# Tuning a nanobody against a histidine kinase domain

The target is a signal transduction histidine kinase dimerisation/phosphoacceptor domain-containing protein from Acidobacteriota.

Target sequence: MTSSLAARPGVCRGNLDEQGSRVPADATDLTALFHRLNNQLGVILAHAELLQVRAGDEQSRSRASEVVRGALDALTTTREIREQWEGSRPSKE

Starting nanobody, numbered sequentially rather than by an antibody scheme: QVQLVESGGGLVQAGGSLRLSCAASGRTFSNSLLGWFRQAPGKEREFVAVVWRSDSDGDYAHSVKGRFTISRDNAKNTVYLQMNSLKPEDTAVYYCAVFVILSSGSPKSYWGQGTQVTVSS

This is the structural model for those sequences.
């Protein structure tokens, strides 16, 4: 008997309709993933800035500064990806 | 010429709440990362919370998750930290910060002067 898949733990995060059927989560998950990625980049940036302030030599300070720049650039890139994705989203099932 | 001013700190009993504000002047930071940091006596400055946009939930240090909420109001050029269920270990000077990339391509951070939060047991 293999009916346990009907109640998988991962699908209870708001992706079910009233009948309990799994709703395709591609659009909802991508929007949530964009927000999560941006916040994760923010955490990376915040810790890199703390390392830059405490760096004991110029090489370490320069490396931390490059991580800060990279995280900020990545935030810009994720916005561009989201905007292109939203502008090209199909409306069909 | 960018200035960040924190306010809302003070003395509060354990279990209480405070709301910190950080008002930015000099420019609008709609495409920037805003964060809160803190420094307790005798310790190094540590990360508390960060938010990229006004429509996002932000992210948090594990020690404050579930108790603190960061938000930003781009129209007021202000970032907030709602602190609930405060504990004596939350006692620190709290700093806000803004992280941007300048037109030169260089990353830049701006920091406020800090506001004291003291949580008595």

All structures and binding effects here are computational predictions, not experimental measurements.

## The CDR2 and CDR3 loops

Trial 1 makes R53W+I101F, in CDR2 and CDR3 respectively. The starting design has no reliable pose, so the old contacts are unknown. Assuming the binder acquires both mutations, the complex is predicted to be more stable, and this becomes the best design so far. F101 rests against target L45 and L72, while W53 finds no lasting partner. A broad aromatic ring plausibly covers the two leucines better than isoleucine does.

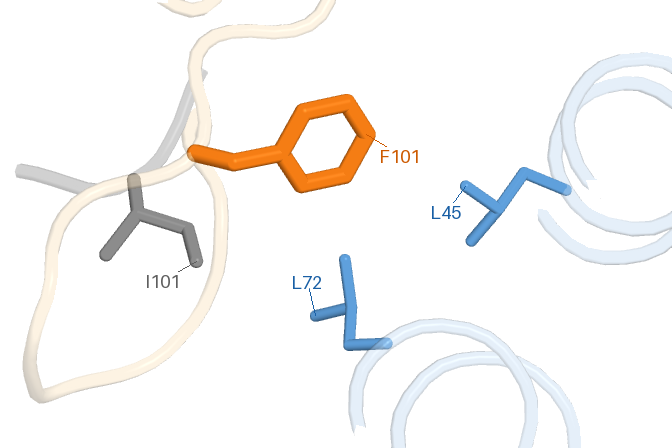
I101F beside target L45 and L72, with the old side chain gray, the new one orange and target residues blue. Throughout, dashed lines are the polar contacts of just the one model drawn; the text follows the consensus of the predictions, so the two can differ.

Trial 2 makes V50A+D55S+D59N+P107A. In CDR2, V50 and D59 lie against target V43, and D55 grazes target H35 and N39; in CDR3, P107 meets target V68 and L72. The predicted verdict is reduced binding, so the mutations are dropped. No dependable pose remains, perhaps because several contacting side chains shrink at once.

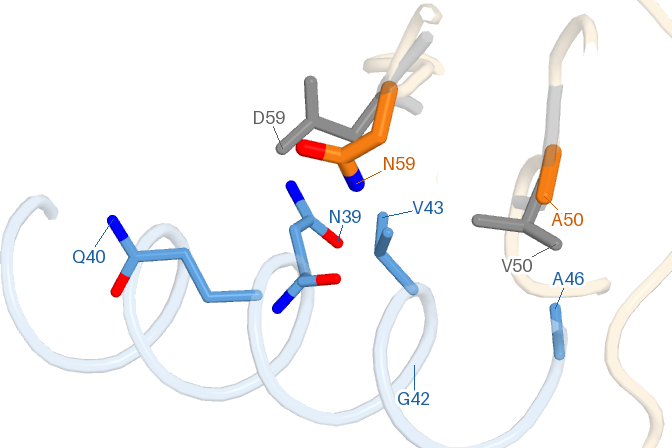
D59N and V50A near target N39, G42 and V43.

Trial 3 makes W53R+D57E+S103R+P107T. W53 and S103 have no regular partners, D57's backbone hydrogen-bonds to target N39, and P107 lies on target V68 and L72. Note: this set is expected to strengthen the complex, and it is carried forward.

Position 53, arginine again, stays idle. E57 keeps the backbone bond, and R103 brushes target R69, L72 and D73. T107 packs against target E49 and hydrogen-bonds to it and Q52, as proline's side chain cannot. Binder F101 gains target V68, and binder G105 bonds through its backbone to target Q52 and S65, though binder R45 leaves target L50. This polar network probably helps, but no mutation is tested alone.

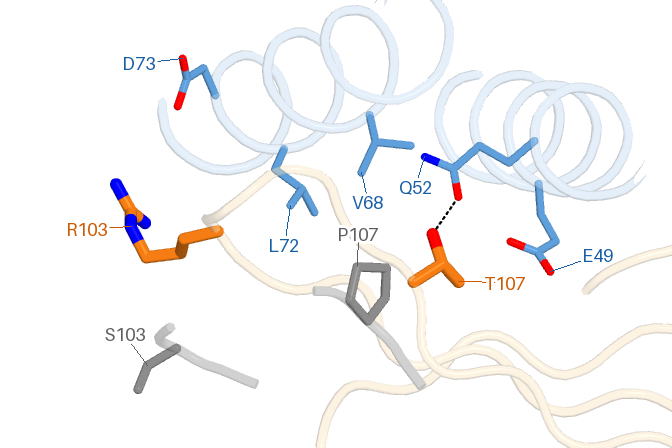
P107T and S103R with target E49, Q52, V68, L72 and D73.

## CDR3 near target E49 and Q52

Trial 4 makes G105N+T107S. G105's backbone bonds to target Q52 and S65, while T107 engages target E49 and Q52. With this pair, the modelled complex is less stable, and the best design so far stands.

N105 bonds to target D73 instead, and S107 keeps only its bond to E49. Binder F101 loses target V68, and binder S109 loses its bond to target E49. New packing of binder R45 on target L50 and binder F99 on target A46 apparently cannot compensate for a displaced loop.

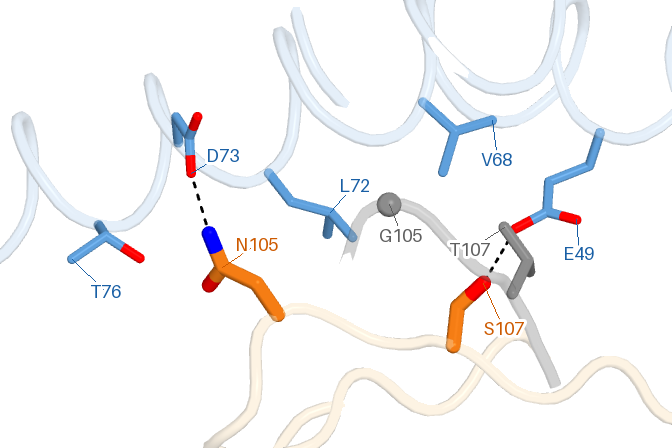
G105N and T107S with target E49, V68, L72 and D73.

Trial 5 makes F99Y+T107S, changing two CDR3 residues that press against target E49. The computed verdict is greatly reduced binding, with no trustworthy pose, and the pair is discarded. S107 allowed a pose in trial 4, which casts suspicion on tyrosine's added hydroxyl without proving it responsible.

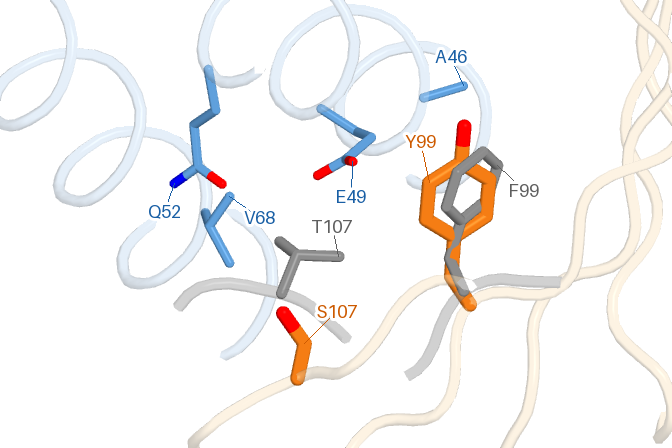
T107S and F99Y overlaid on the earlier pose, near target A46, E49 and Q52.

## Where CDR2 and CDR3 meet the helices

Trial 6 makes V50Q+G105Q. V50 touches target V43, and G105 supplies backbone bonds to target Q52 and S65. These mutations are expected to weaken the complex sharply and are not kept. The pose becomes uncertain. Glutamine may be too long and polar for the valine contact, or too bulky to replace glycine.

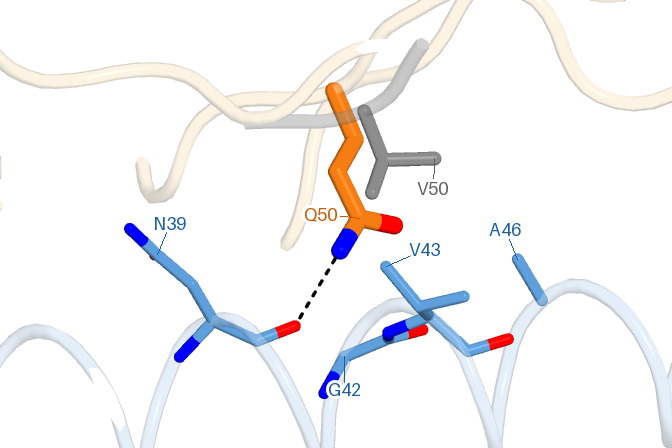
V50Q near target N39, G42, V43 and A46.

Trial 7 makes W52Y+D55L+D59V+S104E. W52 bonds to the backbone of target N38 and covers N38, G42, L45 and L75. D55 bonds to target H35, D59 lies against target N39 and V43, and S104's backbone bonds to target R69. Assuming the binder acquires all four, the predicted complex is far less stable, so they are rejected. No clear pose emerges. Tyrosine probably cannot match tryptophan's coverage, and leucine cannot make aspartate's hydrogen bond.

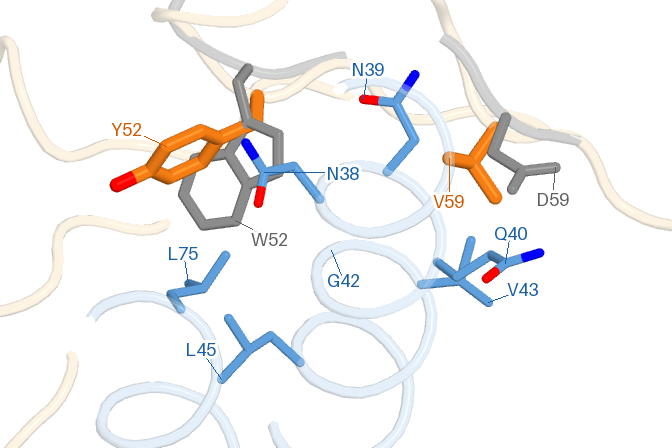
W52Y and D59V overlaid on the earlier pose, with target N38, N39, G42, V43, L45 and L75.

Trial 8 makes R103Q+G105D. R103 lightly touches target R69, L72 and D73, while G105 bonds to target Q52 and S65. The predicted verdict is much poorer binding, with no settled pose, and neither mutation stays. Removing a positive charge and adding a negative one near target D73 may be unfavorable, as may losing glycine's flexibility.

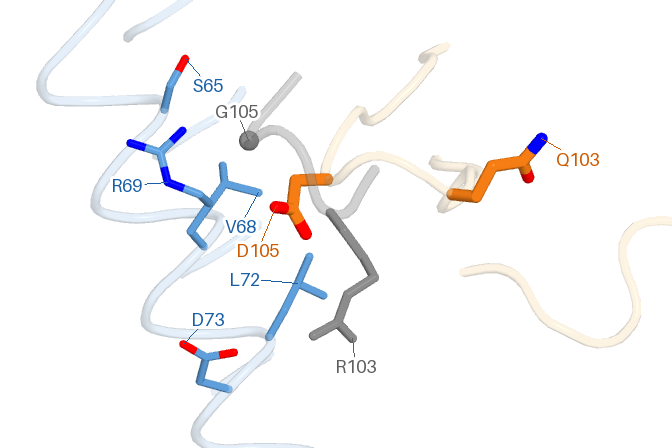
G105D and R103Q overlaid on the earlier pose, near target S65, R69, L72 and D73.

Trial 9 makes W52F+E57D+F101I+T107P. W52 and F101 cover the target's hydrophobic patch around L45, E57's backbone bonds to target N39, and T107 bonds to target E49 and Q52. Note: the combination is expected to weaken the complex severely, and it is set aside. The binder has no convincing placement. The set undoes three earlier mutations and removes tryptophan's hydrogen-bond donor, so several causes are plausible.

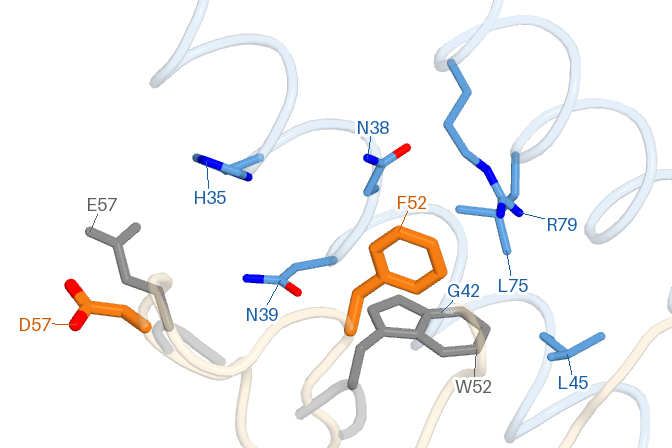
W52F and E57D near target N38, N39, G42, L45 and L75.

Trial 10 makes G58A+G105Y+T107Q+S109N. G58 skims target N39, and the three CDR3 residues share hydrogen bonds to target E49, Q52 and S65. With these mutations, the modelled complex is much less stable, and they are abandoned. No reliable pose survives. Every replacement is larger, suggesting that this polar network has little spare room.

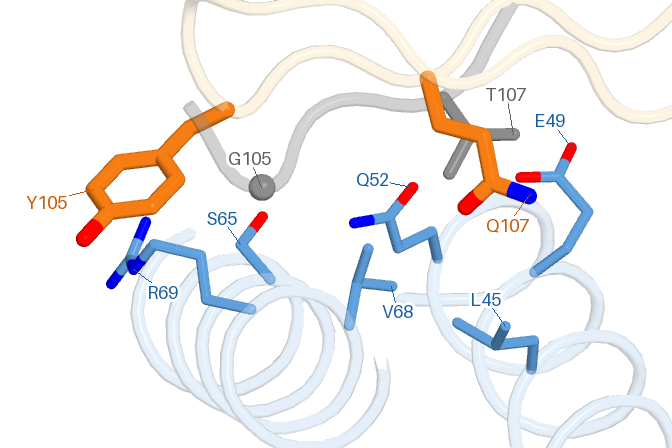
G105Y and T107Q overlaid on the earlier pose, near target E49, Q52, S65 and V68.

## CDR1 and its neighboring loops

Trial 11 makes L33F+G105D. L33, in CDR1, sits against target G42, and G105 bonds to target Q52 and S65. The computed verdict is greatly reduced binding, so the pair goes no further.

F33 spreads over target N38, G42, L45 and L75, while binder W52 loses its N38 bond and its packing on G42 and L45. D105 only grazes target L72. Although binder V50, W52 and F99 pick up other contacts, the new ring seems to compete with tryptophan for the same surface.

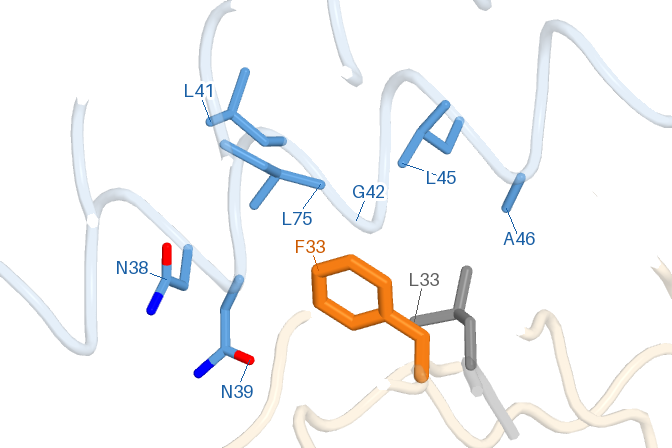
L33F with target N38, G42, L45 and L75.

Trial 12 makes T28I+F99L. T28, in CDR1, has no consistent target contact, and F99 packs against target E49. The pair is expected to strengthen the complex greatly, and it becomes the best design so far. I28 remains without a partner and L99 still meets E49, so the contacts do not explain the gain.

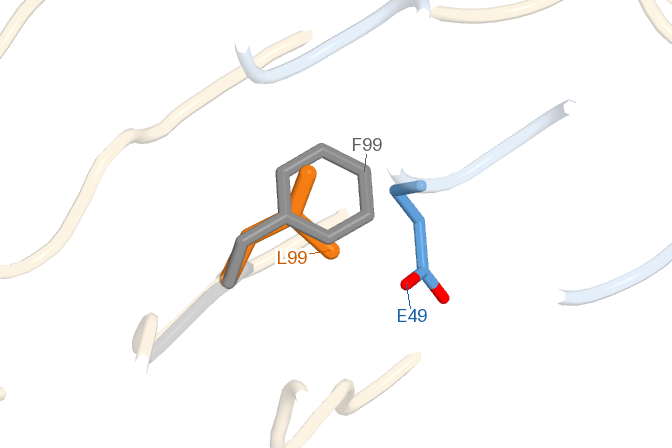
F99L beside target E49.

Trial 13 makes L33I+V50A, at residues touching target G42 and V43 respectively. Assuming the binder acquires both, the predicted complex is far less stable, and they are dropped. I33 still reaches G42, but A50 loses V43. Alanine likely leaves a gap, though isoleucine's different branching could also matter.

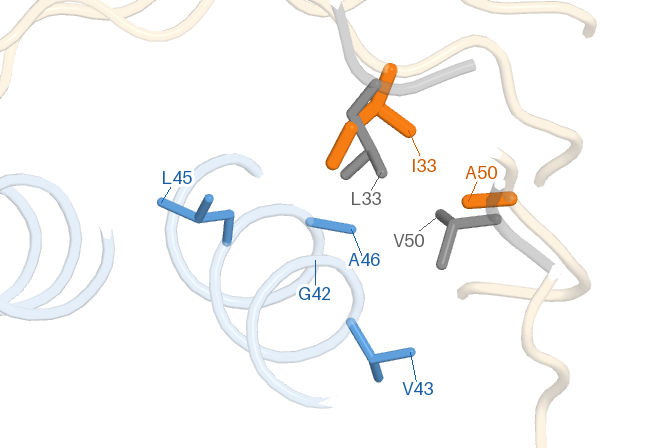
L33I and V50A with target G42, V43, L45 and A46.

Trial 14 makes L33I+E57D+G58L+F101R. L33 touches target G42, E57 and G58 adjoin target N39, and F101 covers target L45, V68 and L72. The predicted verdict is much weaker binding, without a credible pose, and the set is rejected. Placing a charge against three hydrophobic residues is one likely cost.

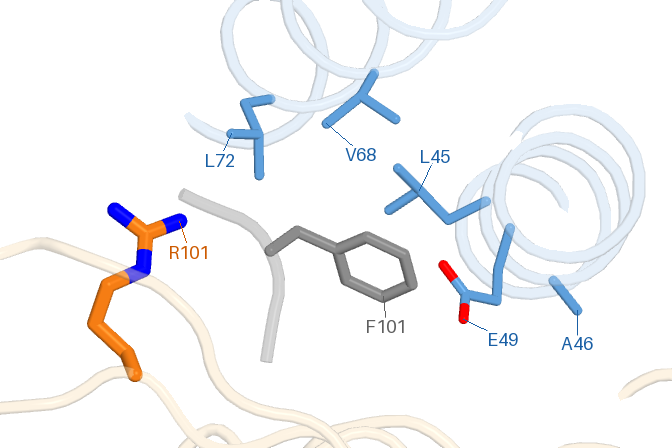
F101R overlaid on the earlier pose, near target L45, V68 and L72.

## CDR3 along target S65 to D73

Trial 15 makes S104R+G105L. Both old residues bond through their backbones, S104 to target R69 and G105 to target Q52 and S65. Note: the pair is expected to weaken the complex greatly, and it is not retained. The pose is unresolved. Bulky side chains may keep the loop from approaching, and arginine could repel R69.

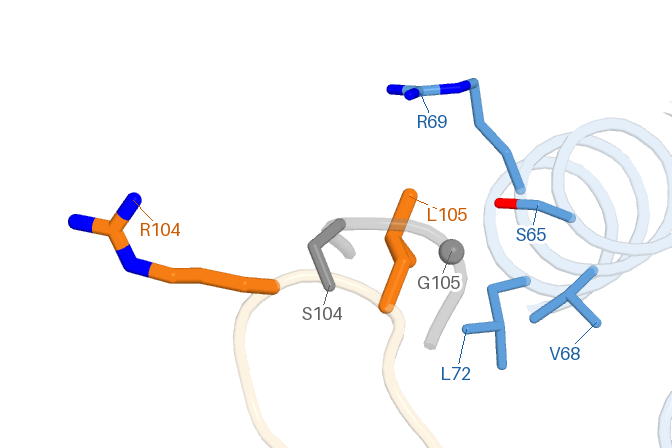
G105L and S104R near target S65, V68, R69 and L72.

Trial 16 makes F101I+S104G. F101 spans target L45, V68 and L72, and S104's backbone bonds to target R69. With both mutations, the modelled complex is far less stable, so they are discarded.

I101 reaches only L72, and G104 loses steady contact. Binder R103's salt bridge with target D73 and binder G105's two backbone bonds also vanish. A smaller anchor and a floppier backbone may together loosen the loop.

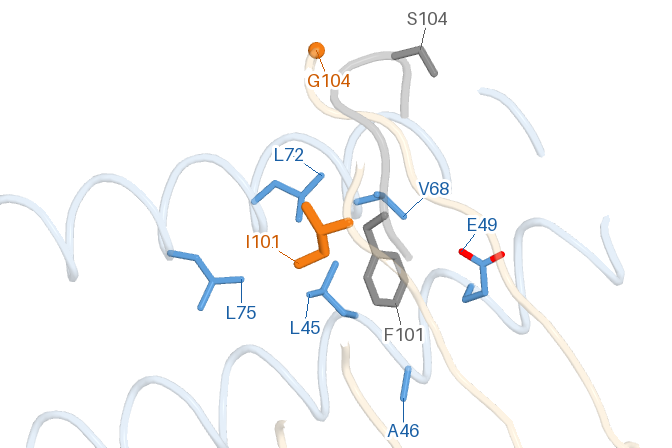
F101I and S104G with target L45, V68, L72 and L75.

## The whole interface

The overall best design comes from trial 12 and carries T28I+D57E+F99L+I101F+S103R+P107T. It is predicted to bind far better than the start, with moderate confidence in its interface.

Final sequence: QVQLVESGGGLVQAGGSLRLSCAASGRIFSNSLLGWFRQAPGKEREFVAVVWRSDSEGDYAHSVKGRFTISRDNAKNTVYLQMNSLKPEDTAVYYCAVLVFLRSGSTKSYWGQGTQVTVSS

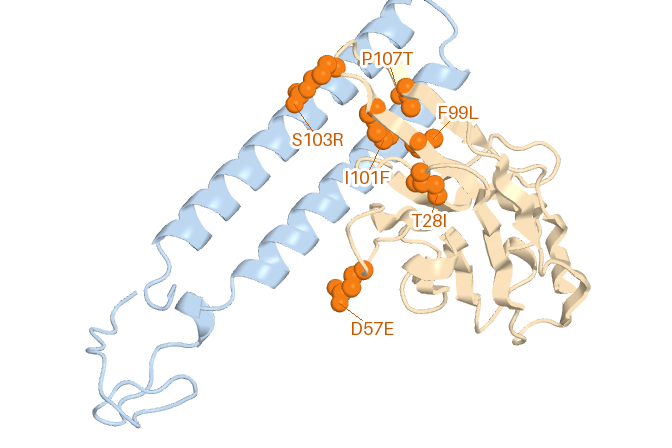
The final complex, with the target pale blue, the binder pale orange and mutated side chains as orange spheres.

The predictions favor two aromatic anchors on the binder: W52 over target N38, G42, L45 and L75, and F101 over target L45, V68 and L72. Around them, they favor the aliphatic L33, V50 and L99 against target G42, V43 and E49 respectively. The untested framework contributes too, with F37 and F47 packing around target A46, and E44 forming a salt bridge with target R54.

At the polar edges, the models favor binder D55 at target H35, binder R103 at target D73, and the small hydroxyl residues T107 and S109 at target E49. Binder E57, S104 and G105 bond through their backbones, so loop shape probably matters there.

The predictions argue against replacing G105, shrinking or charging the aromatic anchors, crowding W52 from position 33, and making position 50 smaller or polar. Because every trial combines mutations, these preferences for individual positions remain inferences.